Mutating a minibinder against a Dialister Sel1 repeat protein

The target was a Sel1 repeat protein from Dialister, possibly a single domain of it.

Target sequence: MGIRFYQGACRNDAKALAFFREADRLGHMKAGRWIGLLYANGKGVPRDFKKAASWYKKSADKGDITATWLLGELYEKGEGLSQSYEKTFSLYQRAAERTDIIGAPAMTRLGRLYEKGLGCPKDTAKAEELYQKAAEAGYEEAKADLARLHG

Starting binder: QDLSNASPEELVKLLKETGVVSDAEYDEENNSIRYKINGHEYTGSVKIMQALFKAVGASNLKILEDKGFFRMLLRIFSDDDDYDEYFDEDFFQ

Backbone model:
């Protein structure tokens, strides 16, 4: 996972956390995703992958596609959770039901599981199909995976 | 002033005064505020807008000093489930 928050510019971390906590209290679907990201990256709070997973799940349960595949990534890496390709696959598959740009990161990640047979039988044709759909939705990372697969 | 109770009209006025949106309008039917950032239209409930202004501070001067941060929050917490290209980049600048 690359750097998701600006290094050395923490003047707004406390304000961001306060806003996200209030948005969560009001039931906003995205709040748990962003609070989880703060914990996963240690911004405004000490880094804590267990708490990140809990907050991602809260948003995922409300239908947040991005929180769903972020939780999948924690299972994939075993960060704050016991590693599980089965849970990873289920979460990526659920998020990849959205086939526009919102679901494209999940389609790409699901494709990588199929390519390597992780949590599922290996299926390179299915991986290619998922990369193509994500690339058609405009997701640049999928274009790179598709090119690599064809090279 | 406690912006958690700001009227929809006051919220629209504050949004316009920050200079971070190109347009802002109250939608009475949905009790929400529509606003534009770089030509893209977003929608946020009155309650989320009240929470946003409360969380980033009561001073208009402070909001003006941190336009990028405020604009980012307006995108992130719109009611639309929208993918933002710098979601994976450093957006707390």
């Amino acid at each position: 996972m690359g750097i998701r928050f600006y290094q050395g510019a923490c003047r707004n971390d406390a304000k961001a956390l306060a806003f996200f906590r209030e948005a969560d209290r009001l039931g906003h679907m995205k709040a748990g995703r962003w609070i989880g990201l703060l914990y996963a990256n240690g911004k405004g709070v000490p880094r804590d992958f267990k708490k990140a997973a809990s907050w991602y799940k809260k948003s995922a349960d409300k239908g947040d596609i991005t929180a769903t595949w972020l939780l999948g990534e924690l299972y994939e890496k075993g960060e704050g959770l016991s590693q599980s390709y089965e849970k990873t696959f289920s979460l990526y598959q659920r998020a990849a039901e959205r086939t526009d740009i919102i679901g494209a990161p999940a389609m790409t990640r699901l494709g990588r599981l199929y390519e390597k047979g992780l949590g599922c039988p290996k299926d390179t044709a299915k991986a290619e199909e998922l990369y193509q759909k994500a690339a058609e939705a405009g997701y640049e990372e999928a274009k790179a995976d598709l090119a690599r697969l064809h090279g | 002033q406690d912006l958690s109770n700001a009227s929809p009209e006051e919220l629209v006025k504050l949004l316009k005064e920050t200079g971070v949106v190109s347009d802002a309008e109250y939608d009475e039917e949905n009790n929400s505020i529509r606003y534009k950032i770089n030509g893209h239209e977003y929608t946020g409930s009155v309650k989320i807008m009240q929470a946003l202004f409360k969380a980033v501070g009561a001073s208009n001067l402070k909001i003006l000093e941190d336009k990028g941060f405020f604009r980012m929050l307006l995108r992130i917490f719109s009611d639309d489930d929208d993918y933002d290209e710098y979601f994976d980049e450093d957006f707390f600048q």

All structures and binding outcomes here were predicted by computation, with no affinity measurements behind them.

1. The first candidate put methionine in place of Leu52, which rested on target Phe19, and glutamate in place of Phe87, which lay against target Arg33, Trp34, Leu37 and Trp69. It ranked worse than the starting binder, which remained the working design. No reliable pose emerged; a charge probably suited that largely hydrophobic patch poorly.

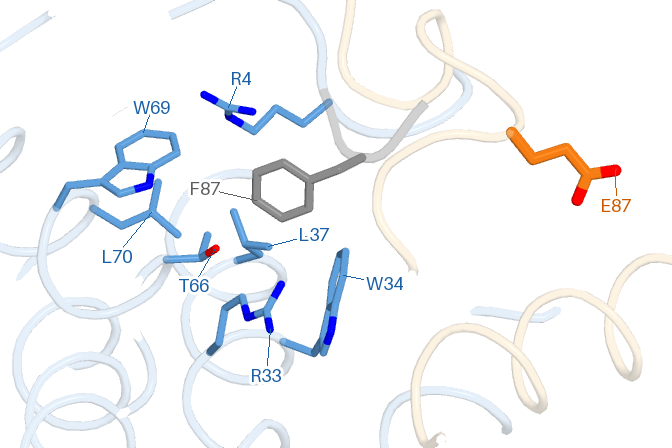
Glutamate in place of Phe87 near target Arg33, Trp34, Leu37 and Trp69, with the old side chain gray, the new one orange and target residues blue. Throughout, dashed lines are the polar contacts of just the one model drawn; the discussion ignores those that don't recur across predictions.

2. Next came isoleucine in place of Glu85 and glutamine in place of Asp88, two helix 5 residues without steady target contacts. Computed binding went up, and this became the working design. In a shifted pose, Ile85 met target Pro105, Gln88 hydrogen-bonded to target Arg33 and touched Trp34 and Leu37, and binder Phe92 reached target Lys43. Shedding two charges may have let the helix settle against nonpolar surface.

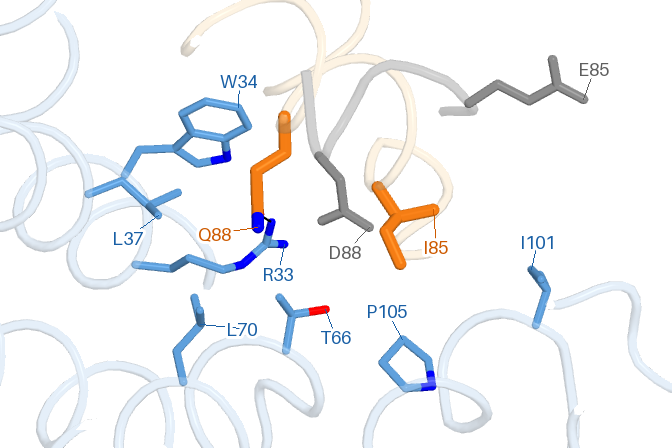
Isoleucine in place of Glu85 and glutamine in place of Asp88, near target Arg33, Trp34, Leu37 and Pro105.

3. This candidate had glycine in place of Asp66, a loop residue grazing target Asn12, and glutamine in place of Phe69, which covered target Asn12, Lys15 and Ala16. The modelled interaction got much weaker, with no dependable pose. Losing the ring or loosening the loop could be responsible.

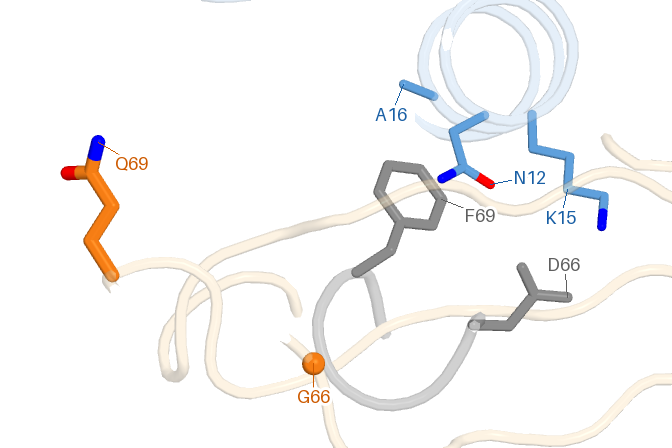
Glycine in place of Asp66 and glutamine in place of Phe69, near target Asn12, Lys15 and Ala16.

4. Tryptophan went in place of both Asp82, which brushed target Lys30, and Asp84, which formed salt bridges with target Lys30 and Arg33. The candidate ranked far worse and could not be placed with confidence. Bulky neutral rings cannot form salt bridges, a likely cost beside these basic residues.

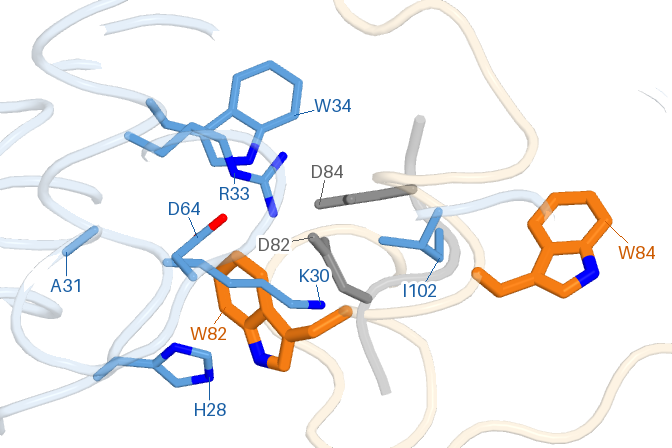
Tryptophan in place of Asp82 and Asp84, near target Lys30, Arg33 and Trp34.

5. Histidine was tried in place of Leu52, on target Phe19, with isoleucine in place of Phe92, which spanned target Trp34, Leu37, Leu38, Asn41 and Lys43. Predicted binding was much weaker, and the pose uncertain. Histidine may be too polar for its site, or isoleucine too small to cover that broad patch.

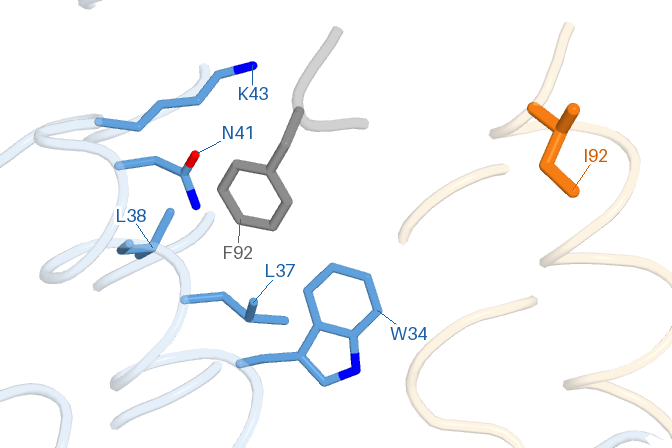
Isoleucine in place of Phe92, near target Trp34, Leu37, Leu38, Asn41 and Lys43.

6. The mutations here were isoleucine in place of Leu73, which touched target Phe19 and Phe20, and tyrosine in place of Phe91, which sat against target Ala16, Trp34, Leu38 and Lys43. Computed binding went down. Without a trustworthy pose, one can only suspect that these sites were sensitive to altered branching or an added hydroxyl.

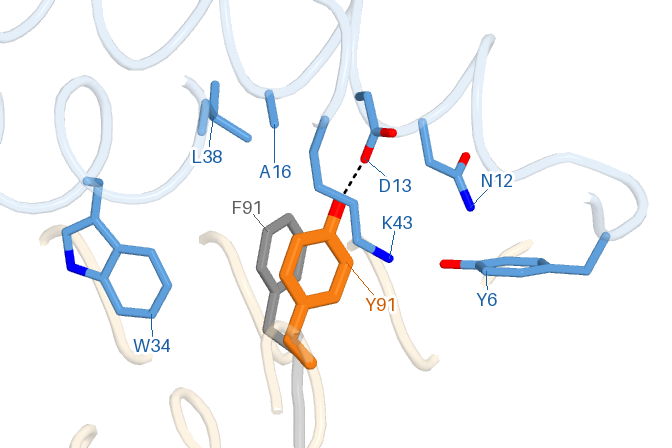
Tyrosine in place of Phe91, near target Ala16, Trp34, Leu38 and Lys43.

7. Histidine in place of Phe77, which nestled among target Phe19, Phe20, Ala23, His28, Lys30, Ala31 and Trp34, accompanied alanine in place of the salt-bridging Asp84. This candidate was predicted to bind far worse and lacked a clear pose. A polar ring in a mostly hydrophobic hollow, or the missing carboxylate, might explain it.

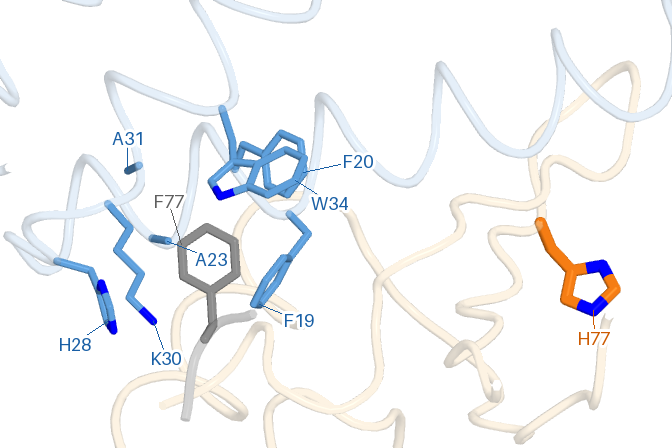
Histidine in place of Phe77, near target Phe19, Phe20, His28 and Trp34.

8. Valine went in place of Asp82, at the edge of target Lys30, and tyrosine in place of Gln88, which contacted target Arg33, Trp34 and Leu37. The modelled interaction got far weaker, leaving no reliable pose. Tyrosine may have been too bulky to reproduce glutamine's fit and hydrogen bond.

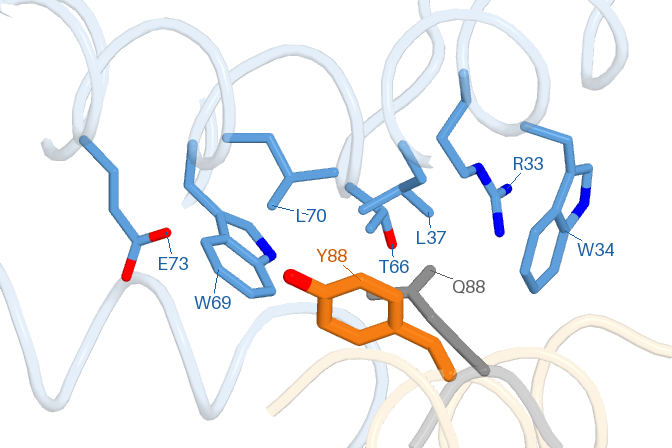
Tyrosine in place of Gln88, near target Arg33, Trp34 and Leu37.

9. Another candidate combined valine in place of Leu73, against target Phe19 and Phe20, with histidine in place of Gln88, the hydrogen-bond partner of target Arg33. It ranked far worse, with its placement unresolved. Valine's shorter reach and histidine's rigid ring were both plausible causes.

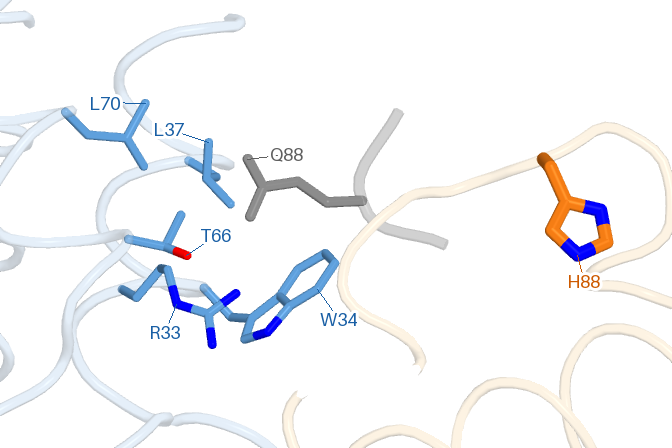
Histidine in place of Gln88, near target Arg33, Trp34 and Leu37.

10. Valine was put in place of Ile76, which touched target Trp34 and made a backbone hydrogen bond to Lys30, and tryptophan in place of Phe91, beside target Ala16, Trp34, Leu38 and Lys43. Predicted binding was weaker. Val76 kept both contacts, whereas Trp91 gained target Phe20 but lost Leu38 and Lys43, including a backbone hydrogen bond. The larger ring apparently fitted less well.

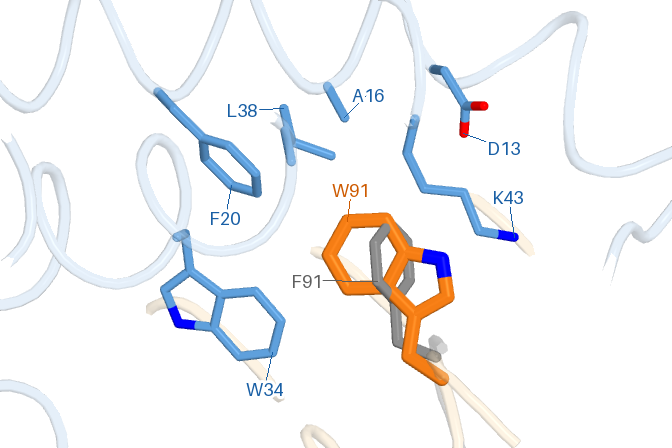
Tryptophan in place of Phe91, near target Ala16, Phe20, Trp34, Leu38 and Lys43.

11. This pair was aspartate in place of Val56 and isoleucine in place of Asp82, which only skimmed target Lys15 and Lys30, respectively. Computed binding went down. Ile82 found target Ile101 and Asp56 lay on target Phe19, while binder Ile48 and Ala51 left that ring and Ala55 left target Ala18. A charge against Phe19 probably disturbed helix 2's packing.

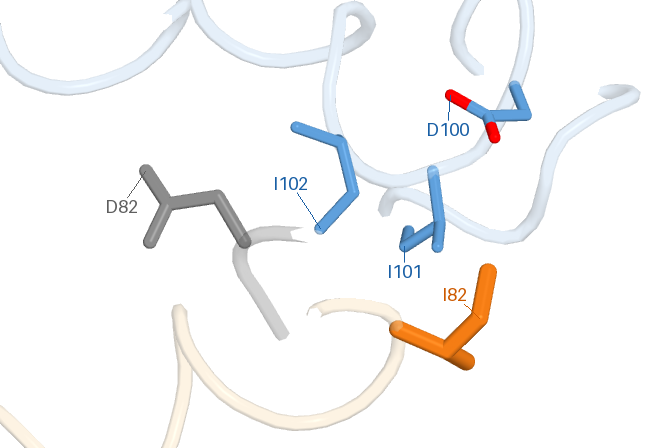
Isoleucine in place of Asp82, near target Asp100, Ile101 and Ile102.

12. Glutamine went in place of Asn60, which had no steady contact, and arginine in place of Tyr83, which grazed target Ile102. Predicted binding was about the same, so the working design stayed. Gln60 brushed target Lys15, Arg83 held no lasting contact, and binder Asp82 gained a salt bridge to target Arg98. Both mutated positions appeared peripheral.

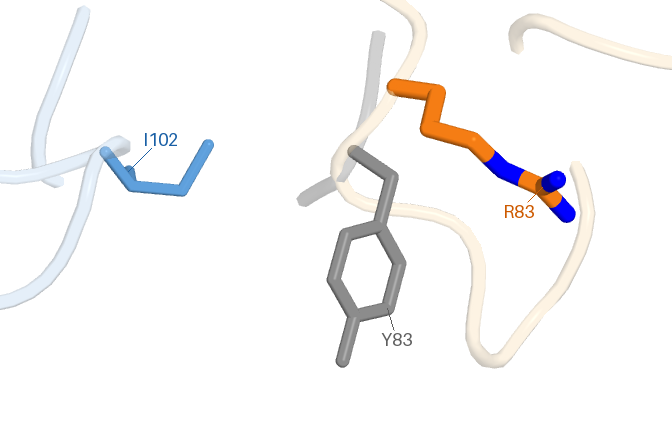
Arginine in place of Tyr83, near target Ile102.

13. Serine in place of Phe69, over target Asn12, Lys15 and Ala16, was paired with glutamate in place of Asp84, which bridged target Lys30 and Arg33. The candidate ranked much worse and had no convincing pose. Since the negative charge survived, the lost ring or the acid's extra length may have mattered.

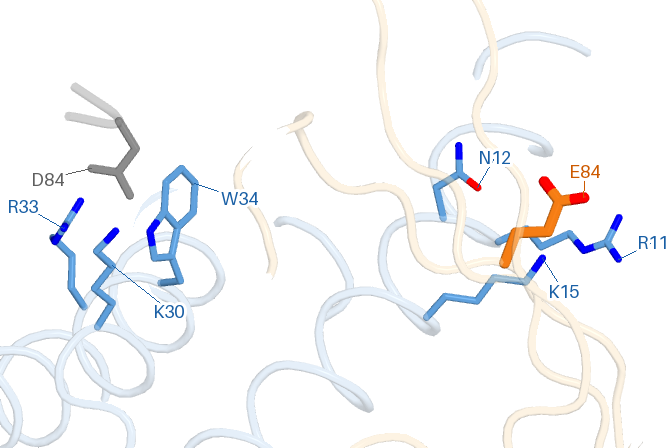
Glutamate in place of Asp84, near target Lys30, Arg33 and Trp34.

14. The next candidate carried tyrosine in place of Ala51, against target Phe19 and Glu22, and leucine in place of Gln88, against target Arg33, Trp34 and Leu37. It was predicted to bind worse. The pose shifted, with Tyr51 merely grazing target Leu26 and Leu88 grazing target Leu37. Leucine could not keep the Arg33 hydrogen bond, and tyrosine may have pushed helix 2 away.

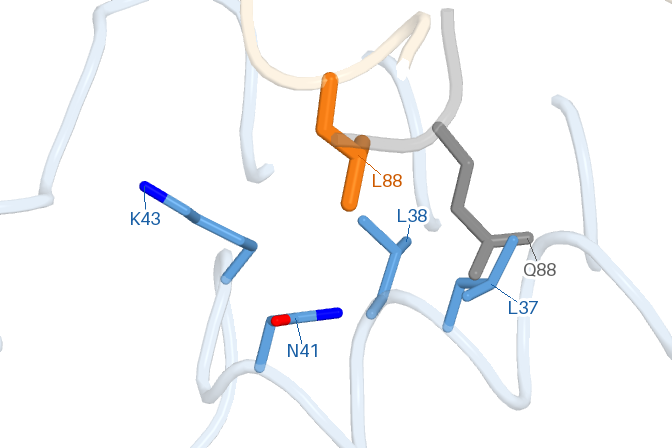
Leucine in place of Gln88, near target Leu37, Leu38, Asn41 and Lys43.

15. Valine went in place of Ala55, on target Ala18 and Phe19, and alanine in place of Phe77, which filled the hollow around target Phe19, Phe20, His28 and Trp34. The modelled interaction got much stronger, making this the working design. Val55 added target Lys15, while Ala77 kept only Phe19. Binder Ile76 reached target Phe20, Leu73 traded target Phe19 for Ala16, and binder Arg75 gained a backbone hydrogen bond to target Lys30. Removing the ring may have let helix 4 sit closer, though valine's share of the gain could not be separated.

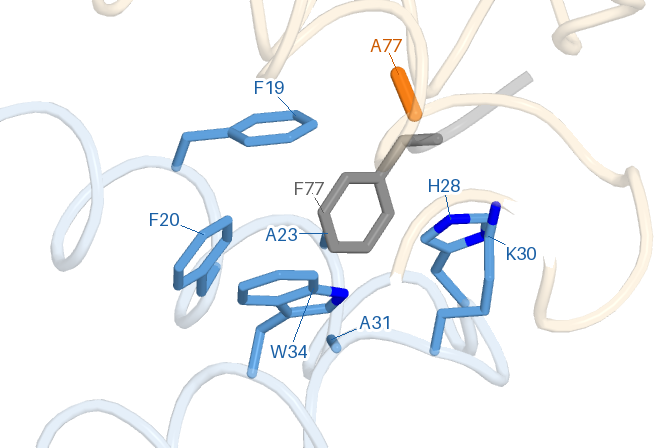
Alanine in place of Phe77, near target Phe19, Phe20, His28 and Trp34.

16. Valine was tried in place of Ile48, which touched target Phe19, Ala23, Leu26 and His28, with phenylalanine in place of Leu73, on target Ala16 and Phe20. This ranked worse. Val48 lost Ala23 and Leu26; Phe73 added Phe19, but binder Asp66 lost its hydrogen bond to target Asn12. One side chain was perhaps too short and the other too large.

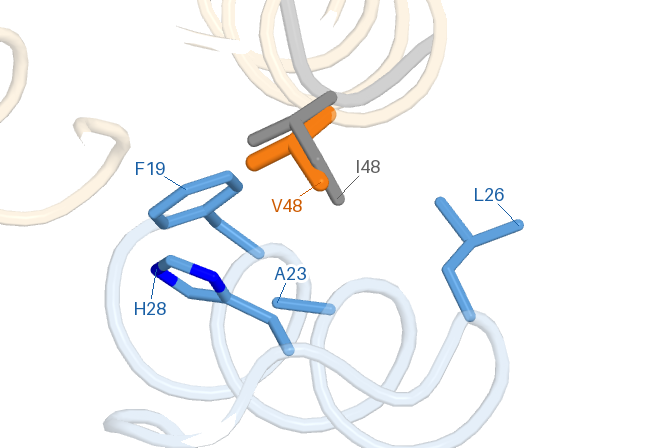
Valine in place of Ile48, near target Phe19, Ala23, Leu26 and His28.

17. Lysine went in place of both Ala51, against target Phe19 and Glu22, and Asp84, which paired with target Lys30 and Arg33 and hydrogen-bonded to Trp34. Computed binding went down sharply, and no firm pose was found. Lys84 would likely repel the residues that aspartate had attracted, and Lys51 may have been crowded.

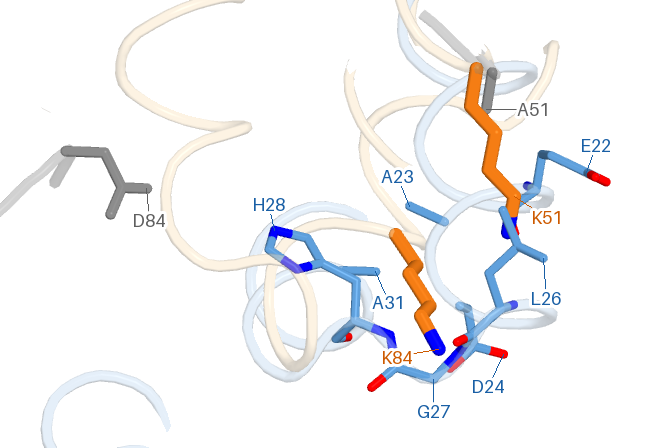
Lysine in place of Ala51 and Asp84, with target Glu22, Ala23, Leu26 and His28.

18. This candidate had glycine in place of Asp66, which hydrogen-bonded to target Asn12, and threonine in place of Ala77, which touched target Phe19. Predicted binding was far weaker. The pose moved, neither new residue held a steady contact, and binder Phe69 left target Asn12 and Ala16. The lost hydrogen bond or threonine's polar branch may have unseated helix 4.

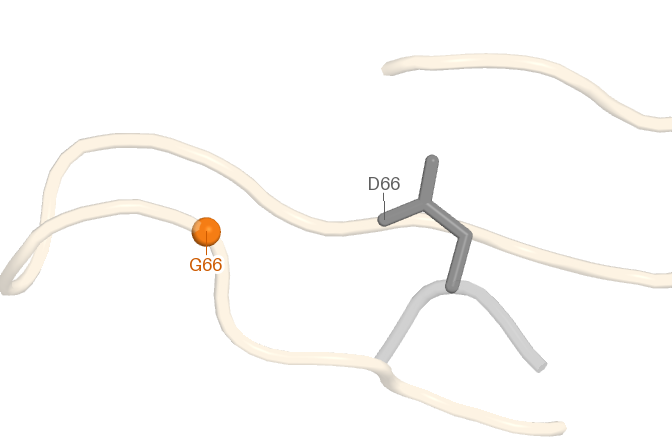
Glycine in place of Asp66, with no target residue close enough to be drawn.

The best design was candidate 15, with valine in place of Ala55, alanine in place of Phe77, isoleucine in place of Glu85 and glutamine in place of Asp88. It was predicted to bind far better than the starting binder, with a confidently modelled interface.

Final binder: QDLSNASPEELVKLLKETGVVSDAEYDEENNSIRYKINGHEYTGSVKIMQALFKVVGASNLKILEDKGFFRMLLRIASDDDDYDIYFQEDFFQ

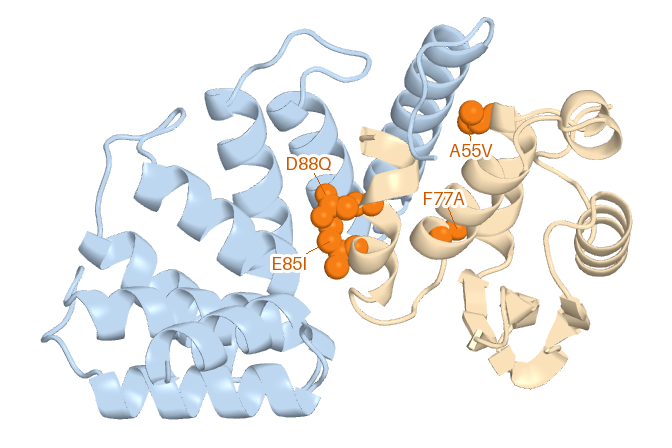
The final complex, with the target pale blue, the binder pale orange and the mutated side chains as orange spheres.

Because mutations came in pairs, preferences at single positions remain inferences. Around target Ala16, Phe19 and Phe20, the predictions favored closely fitted nonpolar side chains: binder Ile48, Leu52, Val55, Phe69, Leu73 and Ile76, with small alanines at 51 and 77. Around target Trp34, Leu37 and Leu38, they favored binder Phe91 and Phe92, supported by Ile85 and Gln88. They also favored aspartates at binder position 84, facing target Lys30 and Arg33, at 82, beside Arg33, and at 66, by target Asn12. The predictions argued against replacing Asp84 or Gln88, enlarging Ala51, reshaping Leu73 or Phe91, and putting polar or charged groups against the target's aromatic patches.